# Shaping a nanobody against a DUF3892 protein

An arginine projects from a helix of the target, with glutamates and hydrophobic side chains nearby. The target is a DUF3892 domain-containing protein from Burkholderiaceae, possibly just one domain of it, and the binder is a nanobody.

Target sequence: MNQFEVNCIVLSENGRQHEHITHIGNSTNKWCLPRAEVVLRLESKAEAFYTVDAQTGARAYIGVVRIAGREPYLRTYADGKWNDNLLAMGICGQECRVL

Starting nanobody: QVQLVESGGGLVQPGGSLRLSCAASGFTFSSTGFGWYRQAPGKQRELVARFFLKGPTNYADSVKGRFTISGDNAKNTVYLQMNSLKPEDTAVYYCNANELDPYTGGYGDNYWGQGTQVTVSS

The predicted pose of the binder on its target:
């Protein structure tokens, strides 16, 4: 199973919450995926995406949060708990530009 | 007007190869997620692979190392190279396009081709 490290995000102009993450990406490996594509891939269970804690090397995996009547959004989890690691990532640059 | 047309299916022996093509006219390639799906008789349609121009490719575990999805933006075509084919790969293969809003990351319209039959048999 391929697992892809995520180290950057794009936020919509509407805010800085998990539901405002429009894209995830990797600035080193120079890729970018819009949220809806990530959701499709995560729900197929064929691949995984994760963030890495810079100090510990621990992975926090990206999951899909679904709330009835709302668009799904992305959030990291570790040890069975959601966390804010994804929001702590830097902002993607050229890899997500003109999307 | 958008269109998805699959080609390249056929009958092949186990261990053989096929290359499927999906001609994807009318799409903005940089903001469209493409996928190959398959459906065998009596089974649910399942993901095989997904392609996004600026993203990594995604594969079902059952095809990893054997199948490769790729896209040619200049030709508006998505390919599925299928190597080391097995009888369990027998299915109708469908091309999927999901138009995405590049600024919000949200869903646009979703499109399916008519399918191409792949049969892996002695």
């Amino acid at each position: 199973m391929n697992q892809f490290e995520v180290n950057c995000i794009v936020l919509s102009e509407n805010g800085r919450q998990h539901e405002h993450i429009t894209h995830i990406g990797n600035s080193t490996n120079k890729w970018c995926l819009p949220r809806a594509e990530v959701v499709l891939r995560l729900e197929s269970k064929a691949e995984a995406f994760y963030t890495v804690d810079a100090q510990t090397g621990a992975r926090a995996y990206i999951g899909v949060v679904r709330i009835a009547g709302r668009e799904p959004y992305l959030r990291t989890y570790a040890d069975g708990k959601w966390n804010d690691n994804l929001l702590a990532m830097g902002i993607c640059g050229q890899e997500c530009r003109v999307l | 007007q958008v269109q998805l047309v699959e080609s390249g299916g056929g009958l092949v022996q186990p261990g053989g190869s096929l290359r499927l093509s999906c001609a994807a006219s009318g799409f903005t390639f940089s903001s469209t997620g493409f996928g190959w799906y398959r459906q065998a008789p009596g089974k649910q349609r399942e993901l095989v692979a997904r392609f996004f121009l600026k993203g990594p490719t995604n594969y079902a575990d059952s095809v990893k190392g054997r199948f490769t999805i790729s896209g040619d933006n200049a030709k508006n075509t998505v390919y599925l190279q299928m190597n080391s084919l097995k009888p369990e790969d027998t299915a109708v293969y469908y091309c999927n396009a999901n138009e995405l809003d590049p600024y919000t990351g949200g869903y646009g319209d979703n499109y399916w081709g008519q399918g191409t039959q792949v049969t892996v048999s002695s």

All structures and binding effects here are computed rather than measured, so they may be mistaken. Numbering runs sequentially along each chain, not by an antibody scheme. Substitutions are always in the binder, and each step starts from, and is compared with, the best design so far.

## CDR2 and the CDR3 loop

Step 1. Binder N58 rests against target R41 and E47, binder E99 has no steady contact, and binder G105 shares a backbone hydrogen bond with target A36. What do N58S, E99R and G105S do?

Result: The predicted effect is positive, and all three are carried forward. S58 keeps the same neighbours, while the S105 backbone bonds to target R35. The variant is also more positively charged, which may suit the site's glutamates, but no single substitution can be credited.

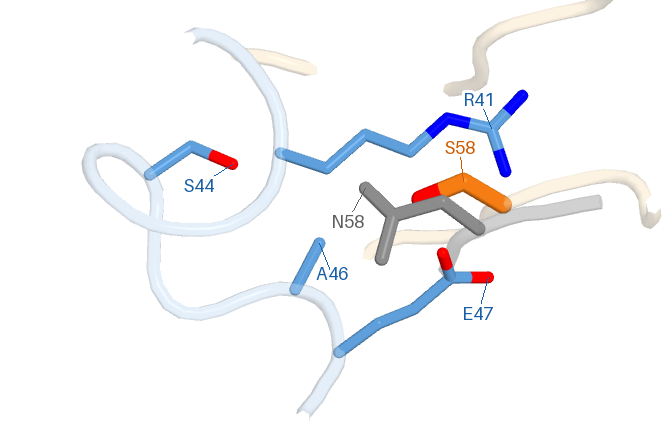
N58S near target R41 and E47, with the old side chain gray, the new one orange and target residues blue. Only one of the repeated predictions is pictured each time, with dashes for its possible hydrogen bonds; a bond that most other predictions lack is treated as absent in the text.

Step 2. Binder P56 nestles against target F4, W31 and L33, and its backbone bonds to target R41. Binder S58 touches target R41 and E47. How do P56G and S58E fare?

Result: Predicted affinity is far lower, and no reliable pose emerges. Glycine probably gives up both hydrophobic contact and loop stiffness, while glutamate may repel target E47.

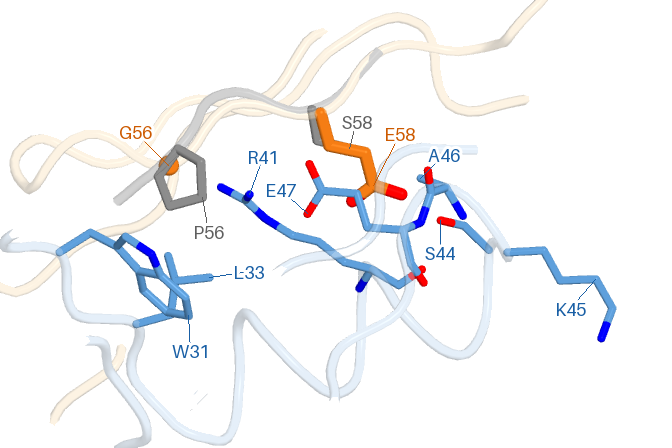
P56G and S58E overlaid on the earlier pose, near target W31, L33, R41 and E47.

Step 3. Binder R50 forms a salt bridge with target E37 and lies against L40 and the like-charged R41. Binder P56 covers target F4, W31 and L33. What follows from R50P and P56V?

Result: The variant is a far poorer predicted binder, with no dependable placement. Proline cannot supply the salt bridge and may distort the strand, and valine may not reproduce the bend at 56.

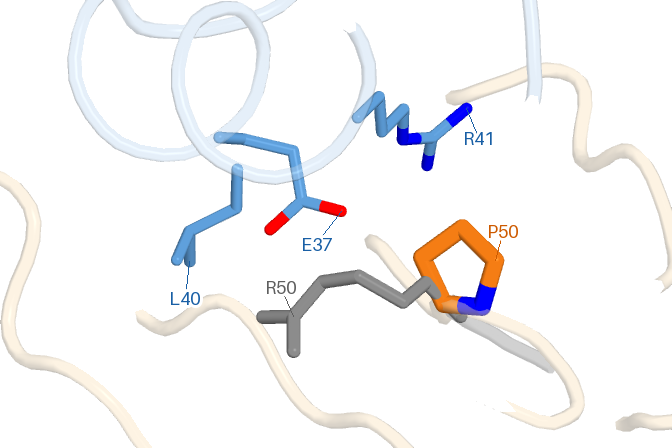
R50P overlaid on the earlier pose, beside target E37, L40 and R41.

Step 4. Binder F52 lies on target L33 and P34, while binder Y59 grazes target A46. What happens with F52R and Y59A?

Result: The pair is predicted to weaken binding greatly, leaving the pose uncertain. A charged side chain probably suits this nonpolar surface poorly, though losing the tyrosine may also matter.

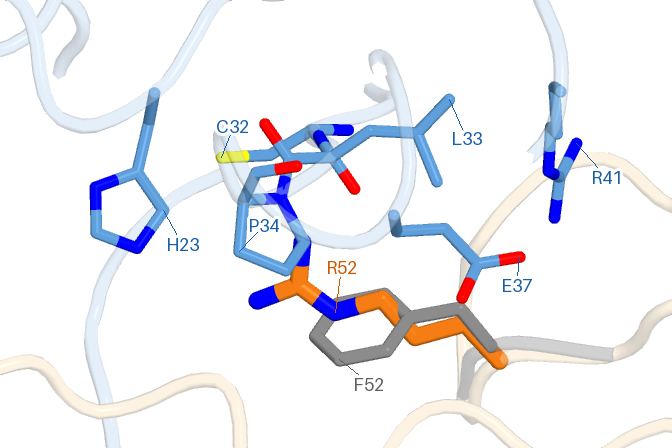
F52R overlaid on the earlier pose, near target L33 and P34.

Step 5. Binder K54 shares a backbone hydrogen bond with target C32. Target R41 and E47 meet binder S58 and, faintly, T57. What do K54F, T57F and S58N do?

Result: The predicted effect is strongly negative. F54 keeps the backbone bond, F57 only skims target N2, F4, R41 and E47, and N58 adds a hydrogen bond to target E47. These contacts do not explain the drop.

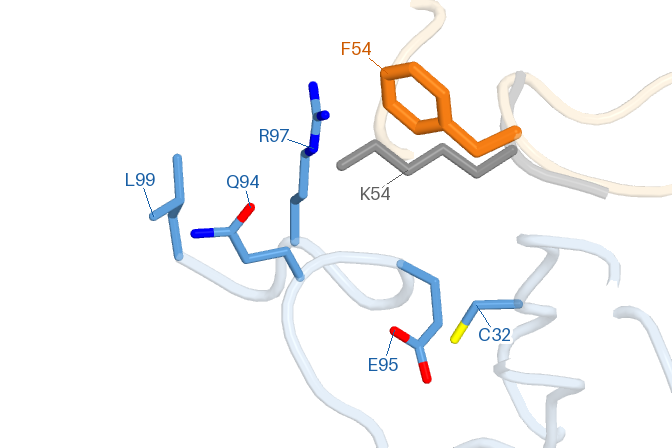
K54F near target C32, E95 and R97.

Step 6. Binder K54 again bonds to the backbone of target C32, and binder S58 touches target R41 and E47. What do K54F and S58G do?

Result: Predicted affinity is higher, and this becomes the best design so far. F54 keeps the backbone bond and reaches target V98, while the G58 backbone bonds to target E47. Binder Y107 gains a hydrogen bond to target E37, and binder T104 meets target E71, though binder L47 leaves target S44. Binder R50 keeps its salt bridge with less packing on target E37, and its charge no longer sits close to target R41.

Added hydrophobic contact and a closer backbone fit may both help. Since step 5 shares K54F, its loss probably involves F57, N58 or both.

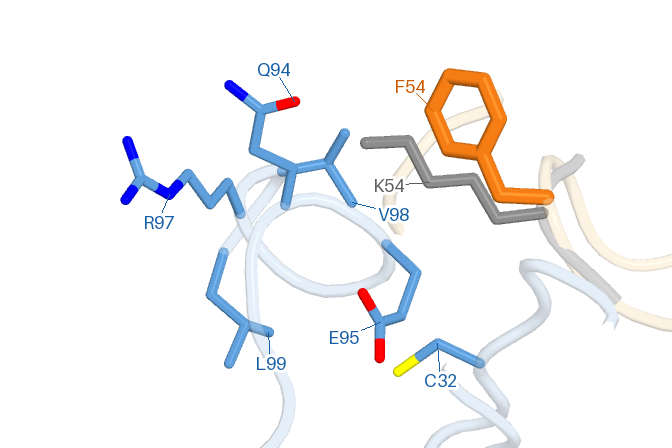
K54F near target C32, V98 and L99.

## The target helix and its flanks

Step 7. Binder R50 pairs with target E37 and touches L40 and R41. Binder Y107 covers target A36, E37 and L40 and hydrogen-bonds to E37. What is the effect of R50K and Y107F?

Result: Predicted affinity is far lower, and the pose shifts. K50 now touches target L99, and F107 has no lasting contact. Both substitutions look conservative, but they remove the guanidinium and hydroxyl groups that probably hold target E37.

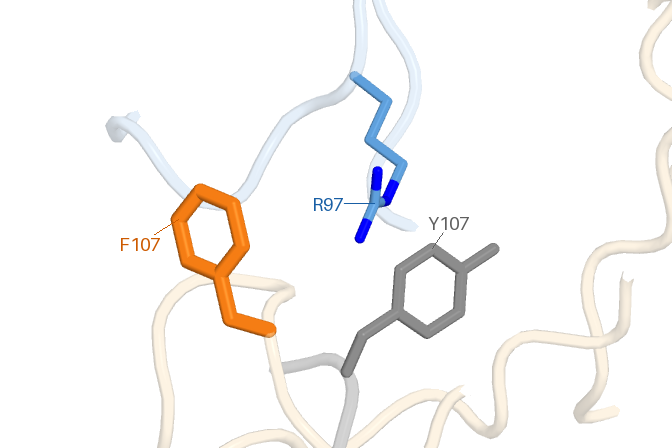
Y107F near target R97, with the old binder overlaid on the new pose.

Step 8. The backbone of binder G58 bonds to target E47, binder R99 has no steady partner, and binder G106 brushes target A36 and E71. How do G58N, R99E and G106T fare?

Result: This is a poorer predicted binder. N58 touches target R41 and bonds to E47, and T106 meets target E71, but binder R50 loses its packing on target R41. Bulk at 58 or the added negative charge may outweigh the new contacts.

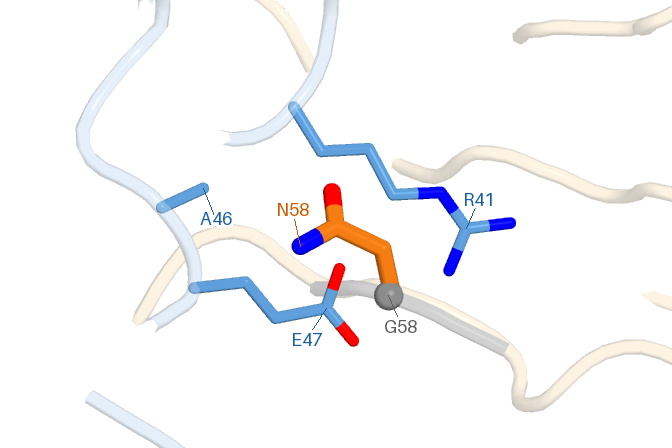
G58N beside target R41, A46 and E47.

Step 9. Binder R50 holds the salt bridge to target E37, and binder N98 just reaches target L40. What do R50F and N98L do?

Result: They are predicted to weaken binding sharply, and the binder finds no clear pose. Hydrophobic side chains might suit target L40, but they probably leave E37 without a charged partner.

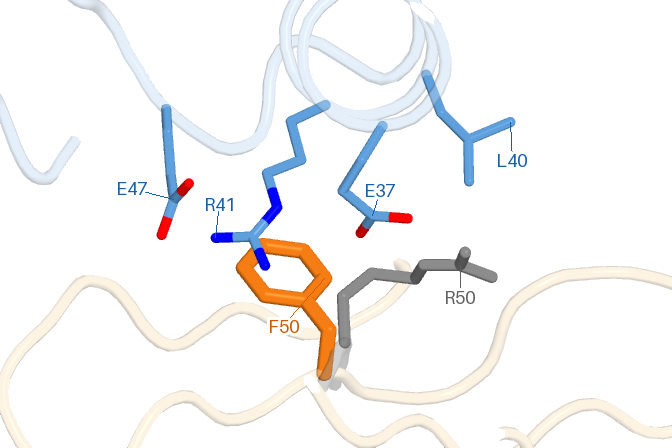
R50F near target E37, L40 and R41.

Step 10. Binder F51 grazes target R41, binder S105 grazes target R35 and A36, and binder Y107 lies on the helix, bonded to target E37. What follows from F51Y, S105M and Y107W?

Result: The predicted effect is negative. Y51 stays marginal, M105 reaches target T22 and H23, and W107 lies on target A36, V39, E71 and P72. The larger ring gives up target E37 and L40, which may cost more than its new contacts return.

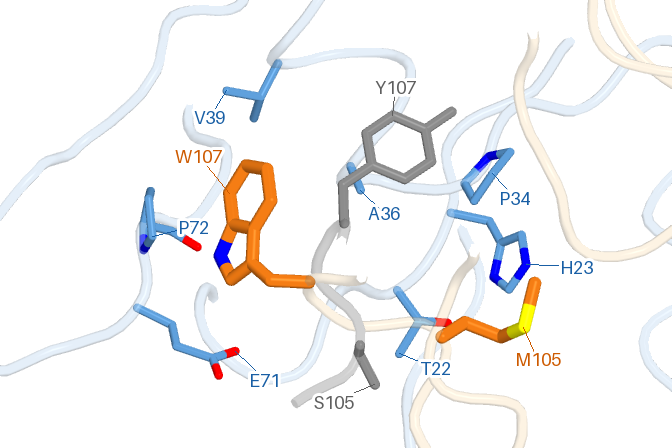
Y107W and S105M among target T22, H23, A36, V39, E71 and P72.

Step 11. Binder R50 pairs with target E37, and binder P56 sits on target F4, W31 and L33. What happens with R50P and P56K?

Result: Predicted affinity is much lower, with no trustworthy pose. As in step 3, both contacts are disturbed together, and lysine may add the cost of burying a charge.

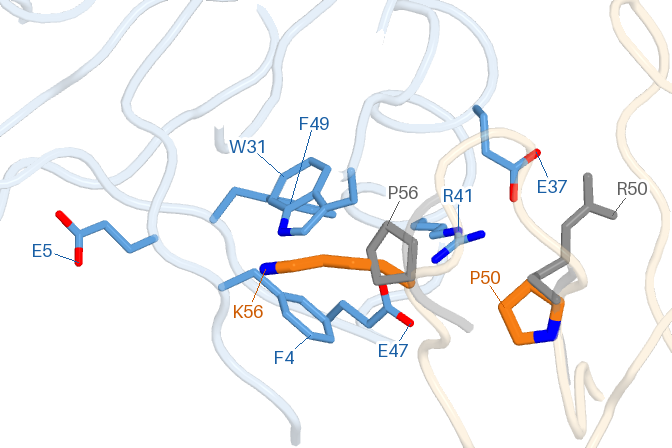
P56K and R50P overlaid on the earlier pose, near target F4, W31, E37 and R41.

Step 12. Binder N98 skims target L40, while binder Y107 spans target A36, E37 and L40. What do N98M and Y107N do?

Result: The variant is a much poorer predicted binder. M98 takes up contact with those three helix residues, and N107 bonds to target E71. Methionine apparently cannot stand in for the tyrosine's ring and its hydrogen bond to target E37.

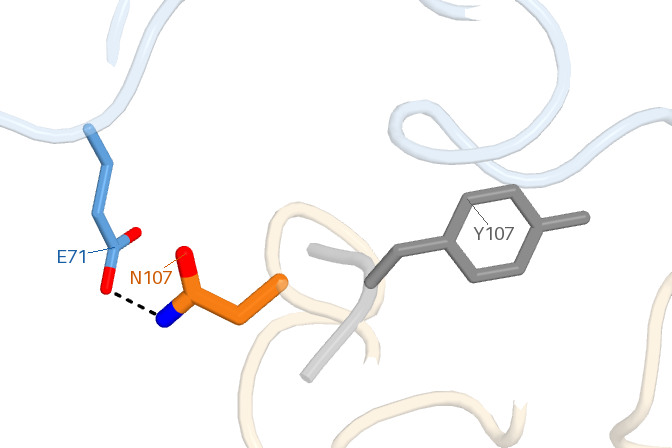
Y107N near target E71, with the old binder overlaid on the new pose.

## The rim and centre of the interface

Step 13. Binder L53 brushes target C32, and the backbone of binder G58 bonds to target E47. How do L53T and G58P fare?

Result: Predicted affinity is lower. T53 remains peripheral, and P58 touches target N2, R41 and E47 without the backbone bond. Proline has no amide hydrogen to donate, which may explain the loss.

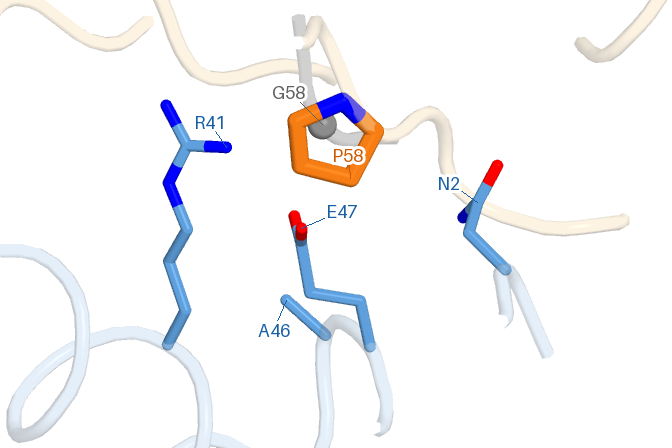
G58P beside target N2, R41 and E47.

Step 14. Binder G58 bonds to target E47, while binder N110 makes no lasting contact. What is the effect of G58N and N110D?

Result: The predicted effect is strongly negative, and the pose is unresolved. Other variants with N58 keep a pose, so D110 or the combination may be responsible, but the contacts do not show how.

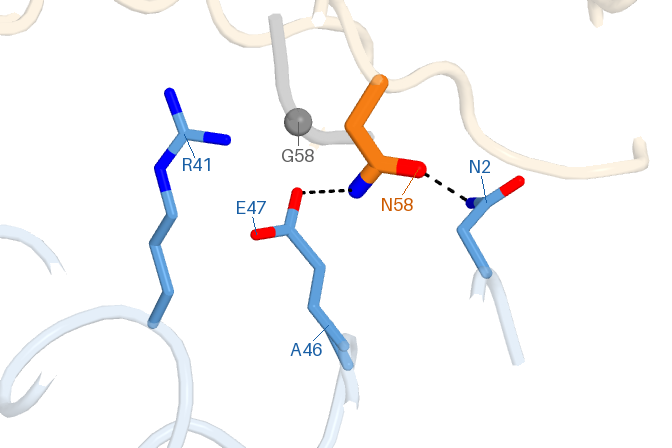
G58N near target N2, R41 and E47.

Step 15. Binder R50 pairs with target E37, and binder S105 lightly touches target R35 and A36. What do R50N and S105V do?

Result: Together they are predicted to weaken binding greatly, with no settled pose. Asparagine is short and neutral, so the missing salt bridge is the likeliest cause.

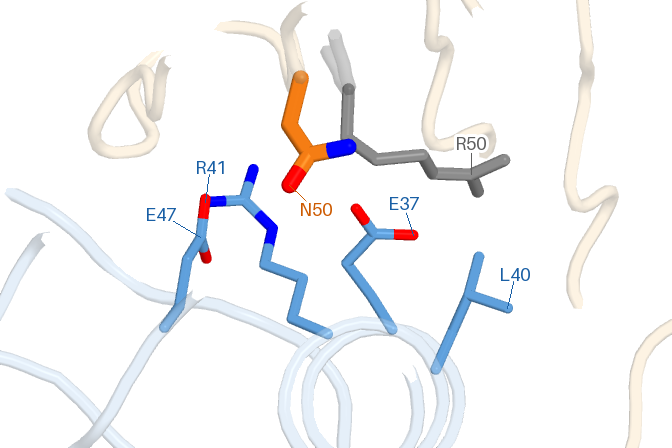
R50N near target E37, L40 and R41.

Step 16. Binder S30 grazes target V98, binder Y59 grazes target A46 and E47, and binder L100 rests on target P34. What follows from S30T, Y59F and L100V?

Result: The design is a poorer predicted binder. T30 brushes target L99, the F59 backbone bonds to target N2, and V100 touches target P34 and A36. Hydrogen bonds from binder Y107 to target E37 and binder K64 to target N2 disappear, perhaps outweighing those gains.

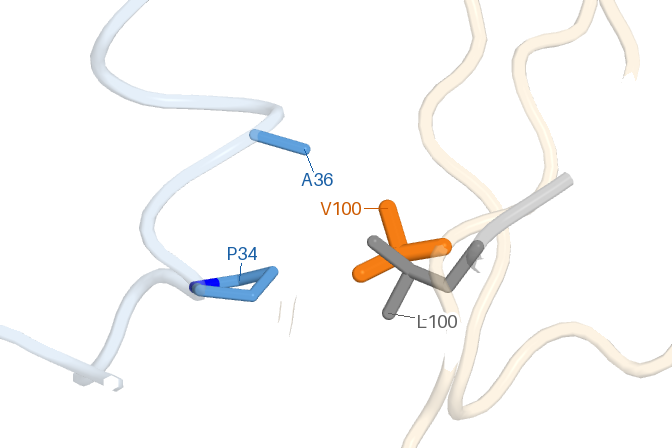
L100V beside target P34 and A36.

Step 17. Binder L53 skims target C32, and binder Y107 lies on the helix, bonded to target E37. What happens with L53F and Y107F?

Result: Predicted affinity is far lower. The binder moves, placing F53 on target K45 and F107 on target W82 and N83. Both variants with Y107F shift, suggesting that the hydroxyl helps fix the pose, although neither isolates it.

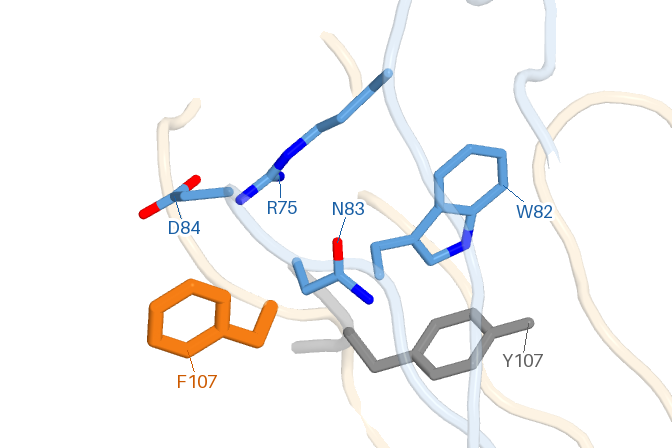
Y107F near target W82 and N83, with the old binder overlaid on the new pose.

Step 18. Binder G58 bonds to target E47, and binder N98 just reaches target L40. How do G58D and N98K fare?

Result: The predicted effect is strongly negative, with no reliable placement. Aspartate may repel target E47, and lysine may sit poorly beside the hydrophobic L40.

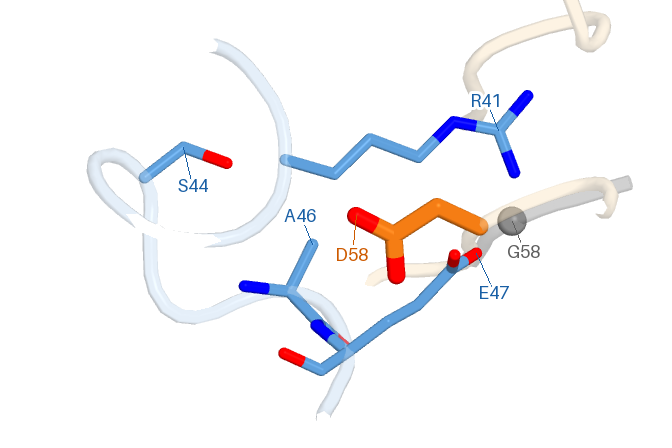
G58D overlaid on the earlier pose, near target R41 and E47.

Step 19. Binder G55 lightly touches target W31, C32 and L33, and binder G58 bonds to target E47. What do G55V and G58D do?

Result: This is a far poorer predicted binder, without a clear pose. Besides the possible charge repulsion at 58, valine may crowd the target strand or strain the CDR2 turn.

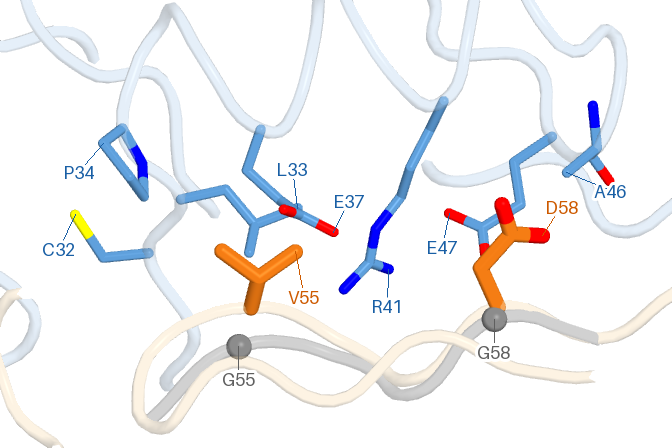
G55V and G58D overlaid on the earlier pose, near target C32, L33, R41 and E47.

## The whole interface

The best design overall comes from step 6. It carries K54F, N58G, E99R and G105S relative to the start, and is a far better predicted binder with a confidently modelled interface.

Final nanobody: QVQLVESGGGLVQPGGSLRLSCAASGFTFSSTGFGWYRQAPGKQRELVARFFLFGPTGYADSVKGRFTISGDNAKNTVYLQMNSLKPEDTAVYYCNANRLDPYTSGYGDNYWGQGTQVTVSS

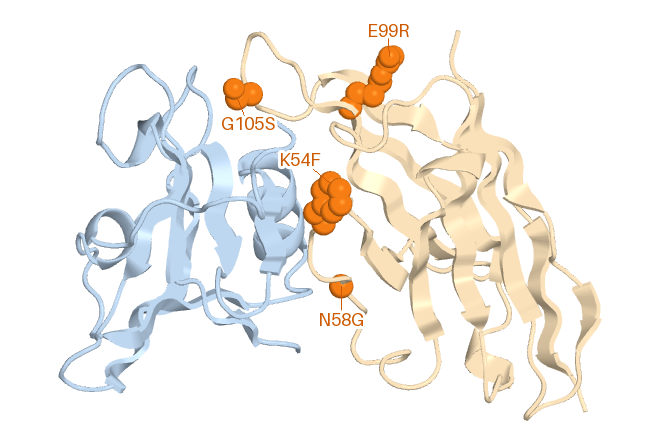
The final complex, with the target pale blue, the binder pale orange and side chains that differ from the start as orange spheres.

Because substitutions always come in groups, the preferences at single positions are inferences. At the target helix, the predictions favor arginine at binder position 50 and tyrosine at 107, which give target E37 a salt bridge and a hydrogen bond while covering L40. On the neighbouring nonpolar surface, they favor binder F52, P56 and L100 against target F4, W31, L33 and P34.

At the rim, they favor phenylalanine at binder position 54, reaching target V98 while its backbone pairs with C32, together with glycine at binder position 58, whose backbone bonds to target E47. Framework residues D61 and K64 of the binder add hydrogen bonds to target M1 and N2.

The predictions argue against acids at binder position 58, charges on the nonpolar surface, and even conservative replacements for binder R50 or Y107. In these variants, new peripheral contacts do not make up for losing the bonds to target E37.